The target is a Cache domain-containing protein from Nesterenkonia: MRAQRMTLMSVEEEIRGFARDLAADLDRLFDHLNRIASLVRQRLGAENAHERRWGPFQPDQLRMMEAEADQLLEQHPLVSGAGIIFDPDRIVSPEQLIPWRVRGERGAPEAYGFDFDEHSRDYYDFLQLPWFAEPKSTGAPKLTTPYVDFLGVDEYILTAAVPFADEHGFVGVAGSDIEVNTLEKVMMRAAKTVSGRFVLLGAQGRIVCSTTARFLPGELLEQNTERGHHLELPTQVPTLSLYWE

The starting design is a 67-residue minibinder: GVEALRKEVKAKLATLKDYPEYFKYLSERAKDALAAARGDKKLRAEVMALMQEIFALIRQDHRRENQ

Predicted complex (target, then binder):
Amino acid sequence: MRAQRMTLMSVEEEIRGFARDLAADLDRLFDHLNRIASLVRQRLGAENAHERRWGPFQPDQLRMMEAEADQLLEQHPLVSGAGIIFDPDRIVSPEQLIPWRVRGERGAPEAYGFDFDEHSRDYYDFLQLPWFAEPKSTGAPKLTTPYVDFLGVDEYILTAAVPFADEHGFVGVAGSDIEVNTLEKVMMRAAKTVSGRFVLLGAQGRIVCSTTARFLPGELLEQNTERGHHLELPTQVPTLSLYWE
Amino acid sequence: GVEALRKEVKAKLATLKDYPEYFKYLSERAKDALAAARGDKKLRAEVMALMQEIFALIRQDHRRENQ
Repeated sequence: MRAQRMTLMSVEEEIRGFARDLAADLDRLFDHLNRIASLVRQRLGAENAHERRWGPFQPDQLRMMEAEADQLLEQHPLVSGAGIIFDPDRIVSPEQLIPWRVRGERGAPEAYGFDFDEHSRDYYDFLQLPWFAEPKSTGAPKLTTPYVDFLGVDEYILTAAVPFADEHGFVGVAGSDIEVNTLEKVMMRAAKTVSGRFVLLGAQGRIVCSTTARFLPGELLEQNTERGHHLELPTQVPTLSLYWE
Repeated sequence: GVEALRKEVKAKLATLKDYPEYFKYLSERAKDALAAARGDKKLRAEVMALMQEIFALIRQDHRRENQ
């Protein structure tokens, strides 16, 4: 009787709380990327007189995309970089393919440049990368599993991408990066208040990060021998789940 | 091919001592390998998959060593 009046938060309830908080953060991020994609499509489509190829972009058009990316960085602490990535077939000027912003040393946003010279050793050939290729083919948003963005930002990240299109088809994606290191910090901070140990999983059970060294990033969680609990994050873009024992 | 690159990378990593050296080497070697595979979509995908696999292994070892 008296013990029944005491409310104790179970480990499962604490982990479900973390799941809801992270899912809300991810949903807000994708909602914001969707708004950026819609704004870019509406304004730049009209300003290019409905032509199939856009650009060259004027300074105020570039500033608009940079300002949107900077707002995303300001409002989403998980994000390390953000911007727009256009399909090369849809843009006149290759040097304007990826208007991209990253966090600077003092936290102020800075431009980040990529190499689009196909003869350069540093050429960033992003067309086959999942965050570009999949949204282009499916029309659906994508959150990747962790990867090193070789020739791009050269960090171990997940990339969130939202496609946009016009009357001529796919145009590009609004995108953002989440560093695995940032997710690890979020997980370790949560570990101080969540009494259980838990693991963040990506597609096909690949470990993104964990509160315990028993489960290491990049490994596959063994499928049929694990007797723990599995919870899909309640996100609009279903991508991540939690596992605990 | 890709198996020759795998052997080369594994041999080189064995001469290095810590994660910063591993990461620096892999980043530069990936750039060279991807540039050498220019124009060959299948080979570039195979090189990328190899480099991601090796990086995942060294990151796992790095985290294990720091715990």

The site spans target strands (Y147, V148, D154, Y156), a helix (N181, E184) and loops around R121, F150 and P217. The binder meets it mainly with helices 2 and 3 and the loop between them. All structures and binding effects described here are computed, not measured. Each trial edits the template, meaning the best design so far.

Trial 1. What does D32Y+L34K do in binder helix 2?

Result: Predicted binding is far weaker, and the template stays. In the template, binder D32 forms a salt bridge with target R121, and binder L34 rests against target L151. The variant cannot be placed reliably, so its contacts are unknown. Removing the acid or putting a charge at a hydrophobic contact could each be responsible.

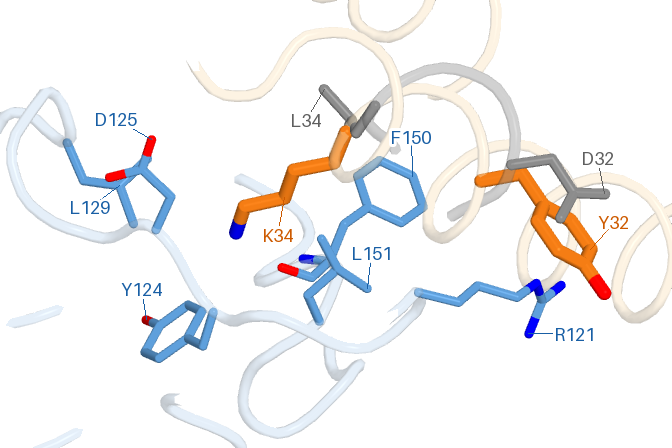
D32Y+L34K laid onto the template's pose near target R121 and L151, with old side chains gray, new ones orange and target residues blue. The close-ups each come from a single predicted structure, whose polar contacts are dashed; the discussion ignores those that don't recur across predictions.

Trial 2. How does R63I fare in helix 3?

Result: It outperforms the template in silico and is carried forward. The arginine's salt bridge to target E184 and hydrogen bond to the S210 backbone disappear, while isoleucine keeps the packing against target L216 and P217. A compact hydrophobic side chain may suit this nonpolar patch better.

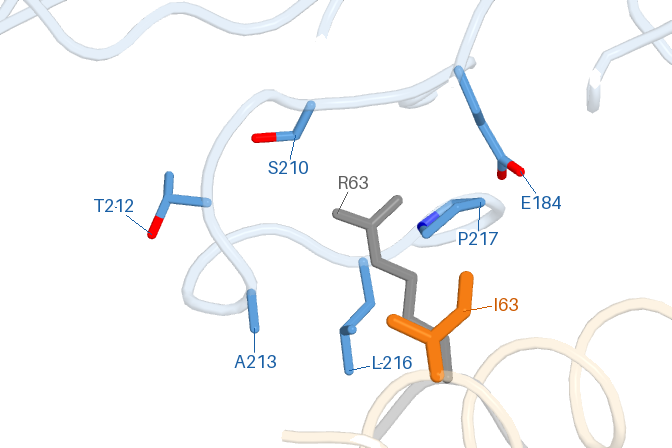
R63I with target E184, S210, L216 and P217.

Trial 3. What follows from R59K, one helical turn earlier?

Result: Predicted binding is stronger, and K59 joins the template. Both side chains hydrogen-bond to target N181 and pair with E184, but the packing shifts from target Y156 to P217. Binder R38 also loses its packing against target H119. These changes offer no clear reason for the gain.

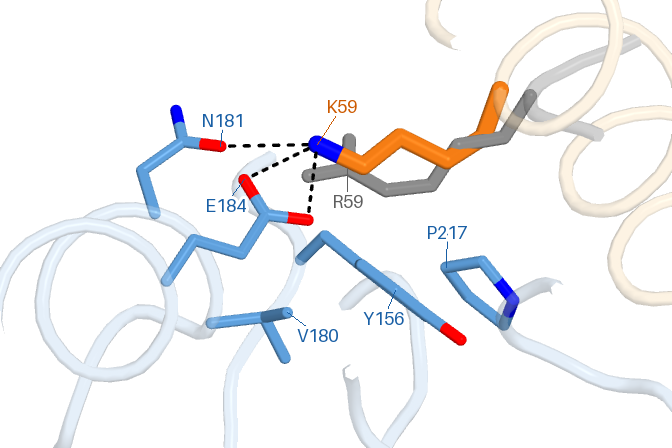
R59K among target Y156, N181, E184 and P217.

Trial 4. What is the effect of A56I in helix 3?

Result: The edit is predicted to be helpful and is kept. Alanine only grazes target P217 and G218, whereas isoleucine lies against Y156 and G218, perhaps filling spare room. Binder R38 regains its packing against target H119.

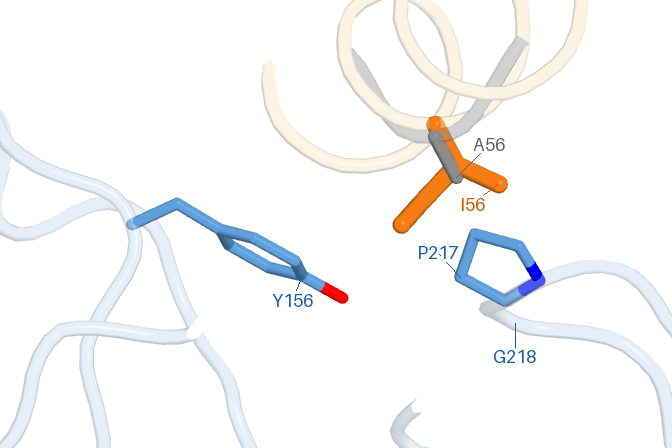
A56I beside target Y156, P217 and G218.

Trial 5. What happens with the reversal K59R?

Result: Predicted binding is about the same, so K59 stays. In this template both residues touch target Y156 and P217 and pair with E184, and arginine adds a hydrogen bond to N181. Lysine's earlier advantage may depend on its surroundings, which now include binder I56.

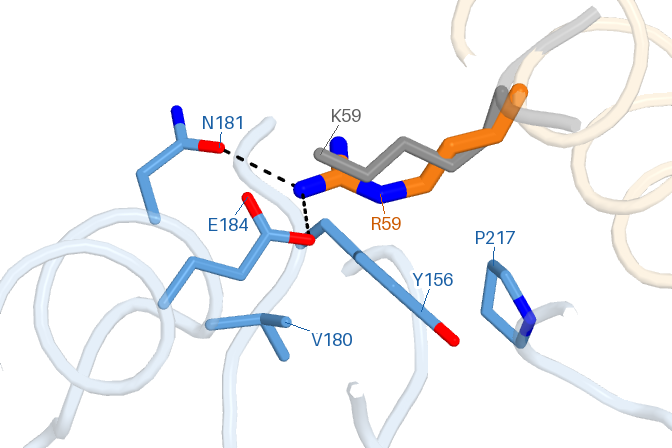
K59R with target Y156, N181, E184 and P217.

Trial 6. How does K31Y in helix 2 compare?

Result: It underperforms in silico and is dropped. Lysine lies against target R121 and L151, despite sharing the arginine's charge. Tyrosine keeps those contacts, reaches target D122 and F150, and hydrogen-bonds to D154 and the L151 backbone. However, binder S27 loses its own hydrogen bond to target D154, so the new contacts may come at the cost of a more useful arrangement.

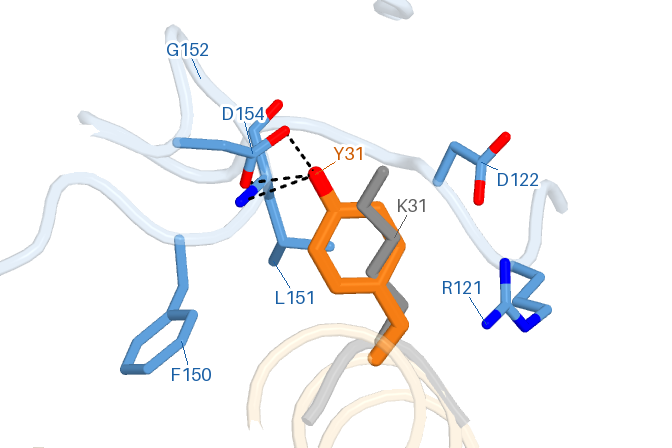
K31Y among target R121, D122, F150, L151 and D154.

Trial 7. What does Q52V do in helix 3?

Result: The predicted loss is large, and Q52 stays. Valine still touches target V148 and F150 but cannot make glutamine's hydrogen bond to the V148 backbone. Elsewhere, binder F23 gains contact with target E155, while binder L26 and R44 lose their contacts with target F150 and D125, respectively. The hydrogen bond probably helps position the binder on the strand.

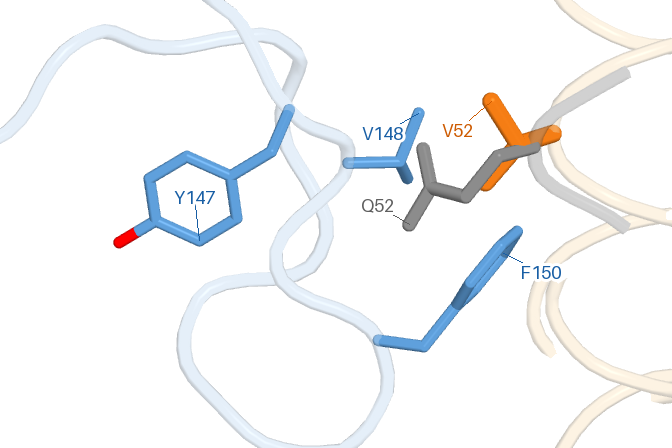
Q52V against target Y147, V148 and F150.

Trial 8. What comes of E28L+R64P, in helices 2 and 3?

Result: The pair is far inferior by the score and is discarded. Leucine gives up the glutamate's salt bridge to target R121. Binder R64 hardly reaches the target, but proline can distort a helix, and neighboring I63 loses contact with target L216. Binder K31 also comes away from target R121. Either edit, or both, could explain the loss.

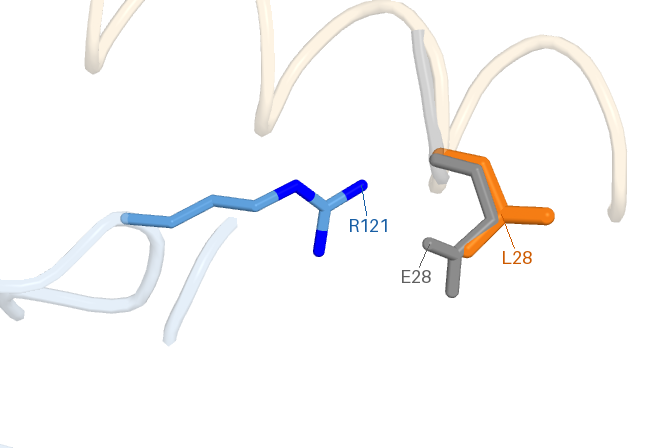
E28L beside target R121.

Trial 9. How does L26G in helix 2 affect the design?

Result: Predicted binding is much weaker, so L26 remains. Leucine presses against target F150, which glycine scarcely reaches. Lost hydrophobic packing is a likely cause, and glycine's flexibility may also loosen the helix.

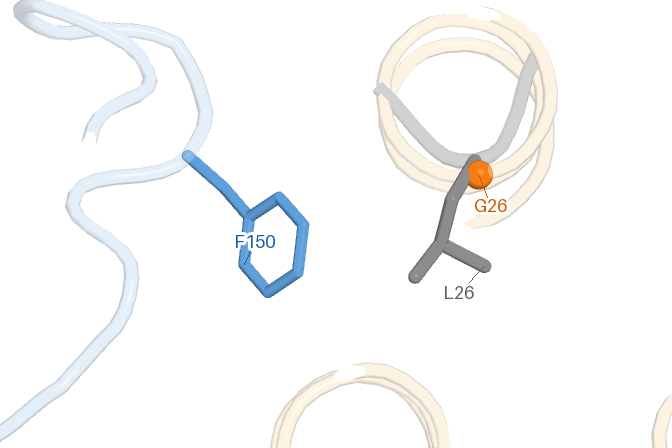
L26G beside target F150.

Trial 10. What about M48Y in helix 3?

Result: It is predicted to be harmless but brings no gain, leaving the template unchanged. Both side chains contact target F150, suggesting that a flexible chain and an aromatic ring serve similarly here.

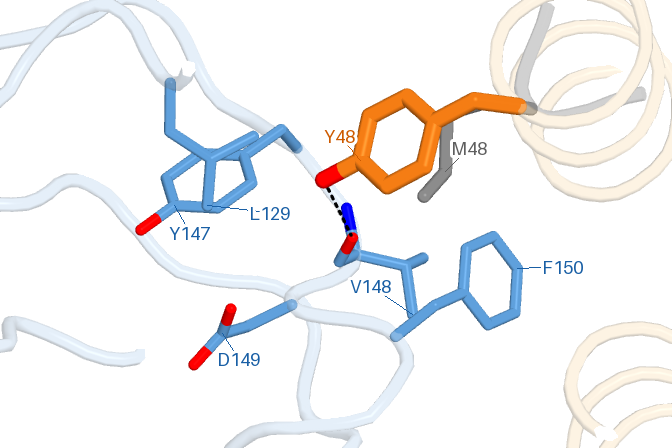
M48Y near target Y147, V148 and F150.

Trial 11. What does R38M do in the loop between helices 2 and 3?

Result: The variant ties with the template in silico and is not adopted. Arginine hydrogen-bonds to the backbone of target E118, H119 and S120, while methionine instead lies against E118 and Y123. The new packing may offset the lost bonds, or those bonds may add little in competition with water.

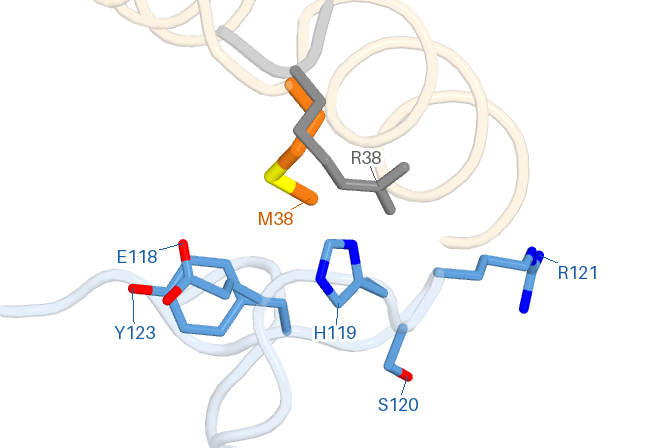
R38M with target E118, H119, S120 and Y123.

Trial 12. How does K59L fare?

Result: Predicted binding is essentially unchanged, and lysine stays. Leucine preserves the packing against target Y156 and P217 without the salt bridge to E184. A positive charge therefore seems optional at this binder position.

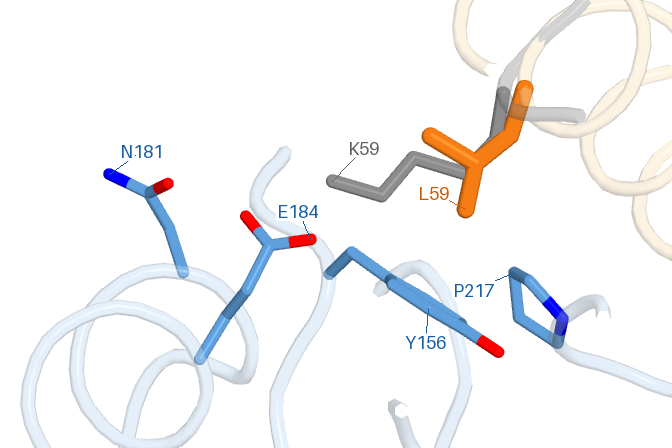
K59L among target Y156, N181, E184 and P217.

Trial 13. What is the effect of I56W?

Result: It is about level by the score, so I56 remains. Tryptophan keeps contact with target G218, reaches R206, and trades packing against Y156 for a hydrogen bond to it. Meanwhile, binder Q52 loses its packing against target V148 and F150, so gains and losses may cancel.

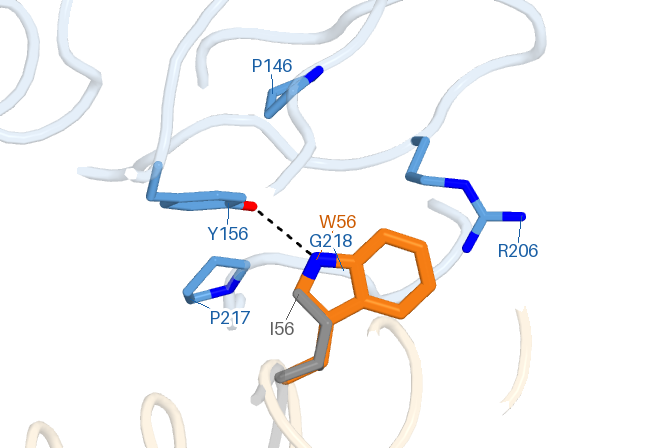
I56W with target Y156, R206 and G218.

Trial 14. What follows from Y22R+R44Y, in helices 2 and 3?

Result: The pair gives a predicted gain, and both edits enter the template. Binder position 22 has no consistent target contact before or after. At binder position 44, a salt bridge to target D125 gives way to glancing contact with D125 and L151. Binder R38 shifts its packing from target H119 to Y123, and binder M48 leaves target F150. The contacts do not explain the gain, and neither edit can be credited alone.

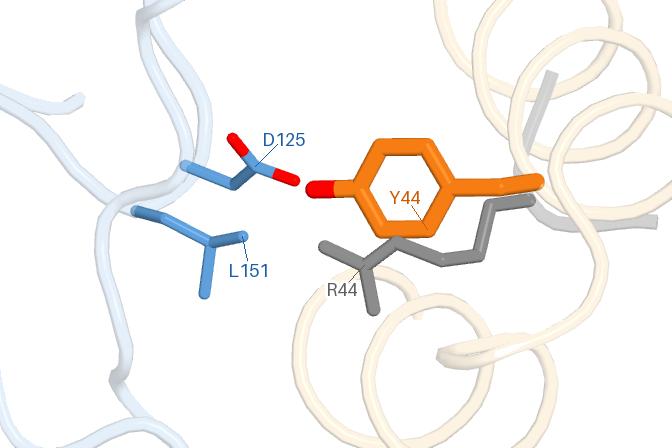
R44Y near target D125 and L151.

Trial 15. What does Q60F do in helix 3?

Result: The edit is predicted to be harmful and is set aside. Both residues touch target L216, but only glutamine hydrogen-bonds to the P217 backbone. Binder K59 also loses a hydrogen bond to target N181, and binder I63 leaves target L216. Glutamine's bond may help seat this end of the helix.

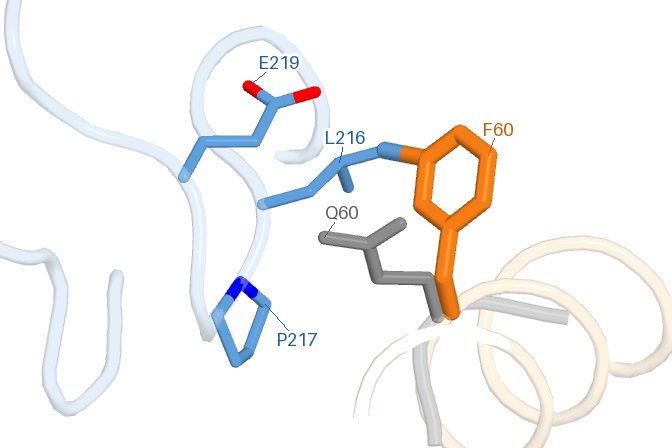
Q60F beside target L216, P217 and E219.

Trial 16. How does the reversal I56A compare?

Result: There is no clear change in predicted binding, and I56 is retained. Alanine gives up the packing against target Y156 and G218 and only brushes P217. Isoleucine's benefit in trial 4 may thus depend on the rest of the design, though the contacts do not show how.

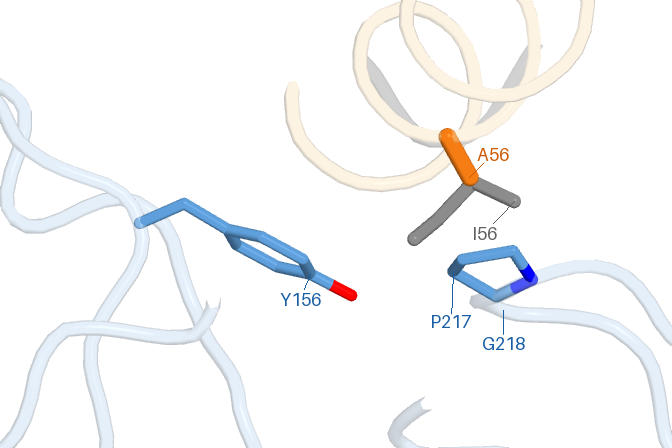
I56A with target Y156, P217 and G218.

Trial 17. What happens with K31L?

Result: It underperforms by a wide margin in silico, and K31 stays. Leucine keeps contact with target L151 but loses R121, and binder S27 again loses its hydrogen bond to target D154. Both replacements of K31 disrupt that bond, suggesting that lysine supports the local geometry. Tyrosine's retained contact with target R121 might explain its smaller loss.

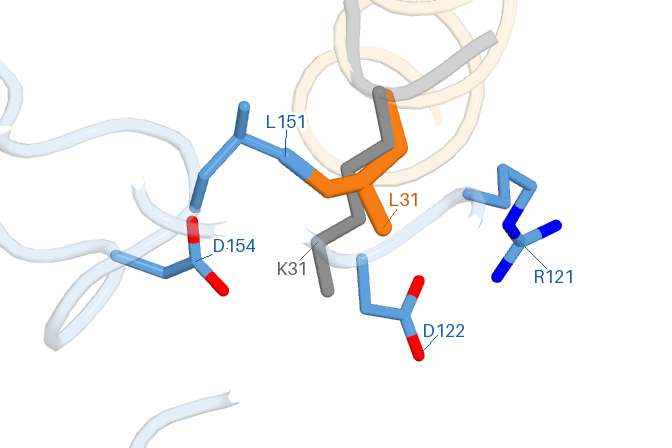
K31L among target R121, D122, L151 and D154.

The best design comes from trial 14, carries Y22R+R44Y+A56I+R59K+R63I, and has far stronger predicted binding than the start, with a confidently modelled interface. Its sequence is: GVEALRKEVKAKLATLKDYPERFKYLSERAKDALAAARGDKKLYAEVMALMQEIFILIKQDHIRENQ

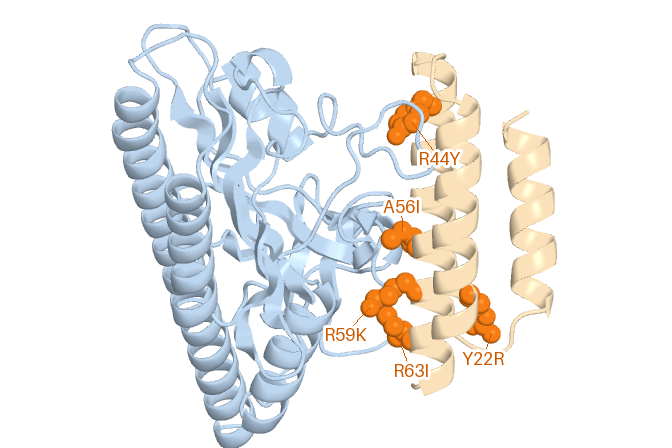
The whole final complex, with the target pale blue, the binder pale orange and side chains that differ from the start as orange spheres.

Against this target, the predictions favor hydrophobic packing combined with well-placed hydrogen bonds to the target backbone. In binder helix 3, they favor glutamine at 52 and 60, bonding to target V148 and P217, and a compact hydrophobic residue at 63 against target L216 and P217. In helix 2, they favor leucine at 26 against target F150 and lysine at 31 alongside target R121 and L151, with binder S27 bonded to target D154. Binder E28, D32 and L34 look worth preserving and Y22R+R44Y worth including, though that evidence comes only from paired edits. Binder F23, A30, M51 and F55 add modelled packing but are untested.

Binder positions 38, 48, 56 and 59 are more tolerant in the predictions, with I56 and K59 helping in some templates only. The changes to avoid are hydrophobic replacements for the two glutamines, tyrosine or leucine at 31, glycine at 26, and possibly proline in helix 3. Extra contacts or salt bridges do not by themselves ensure stronger predicted binding.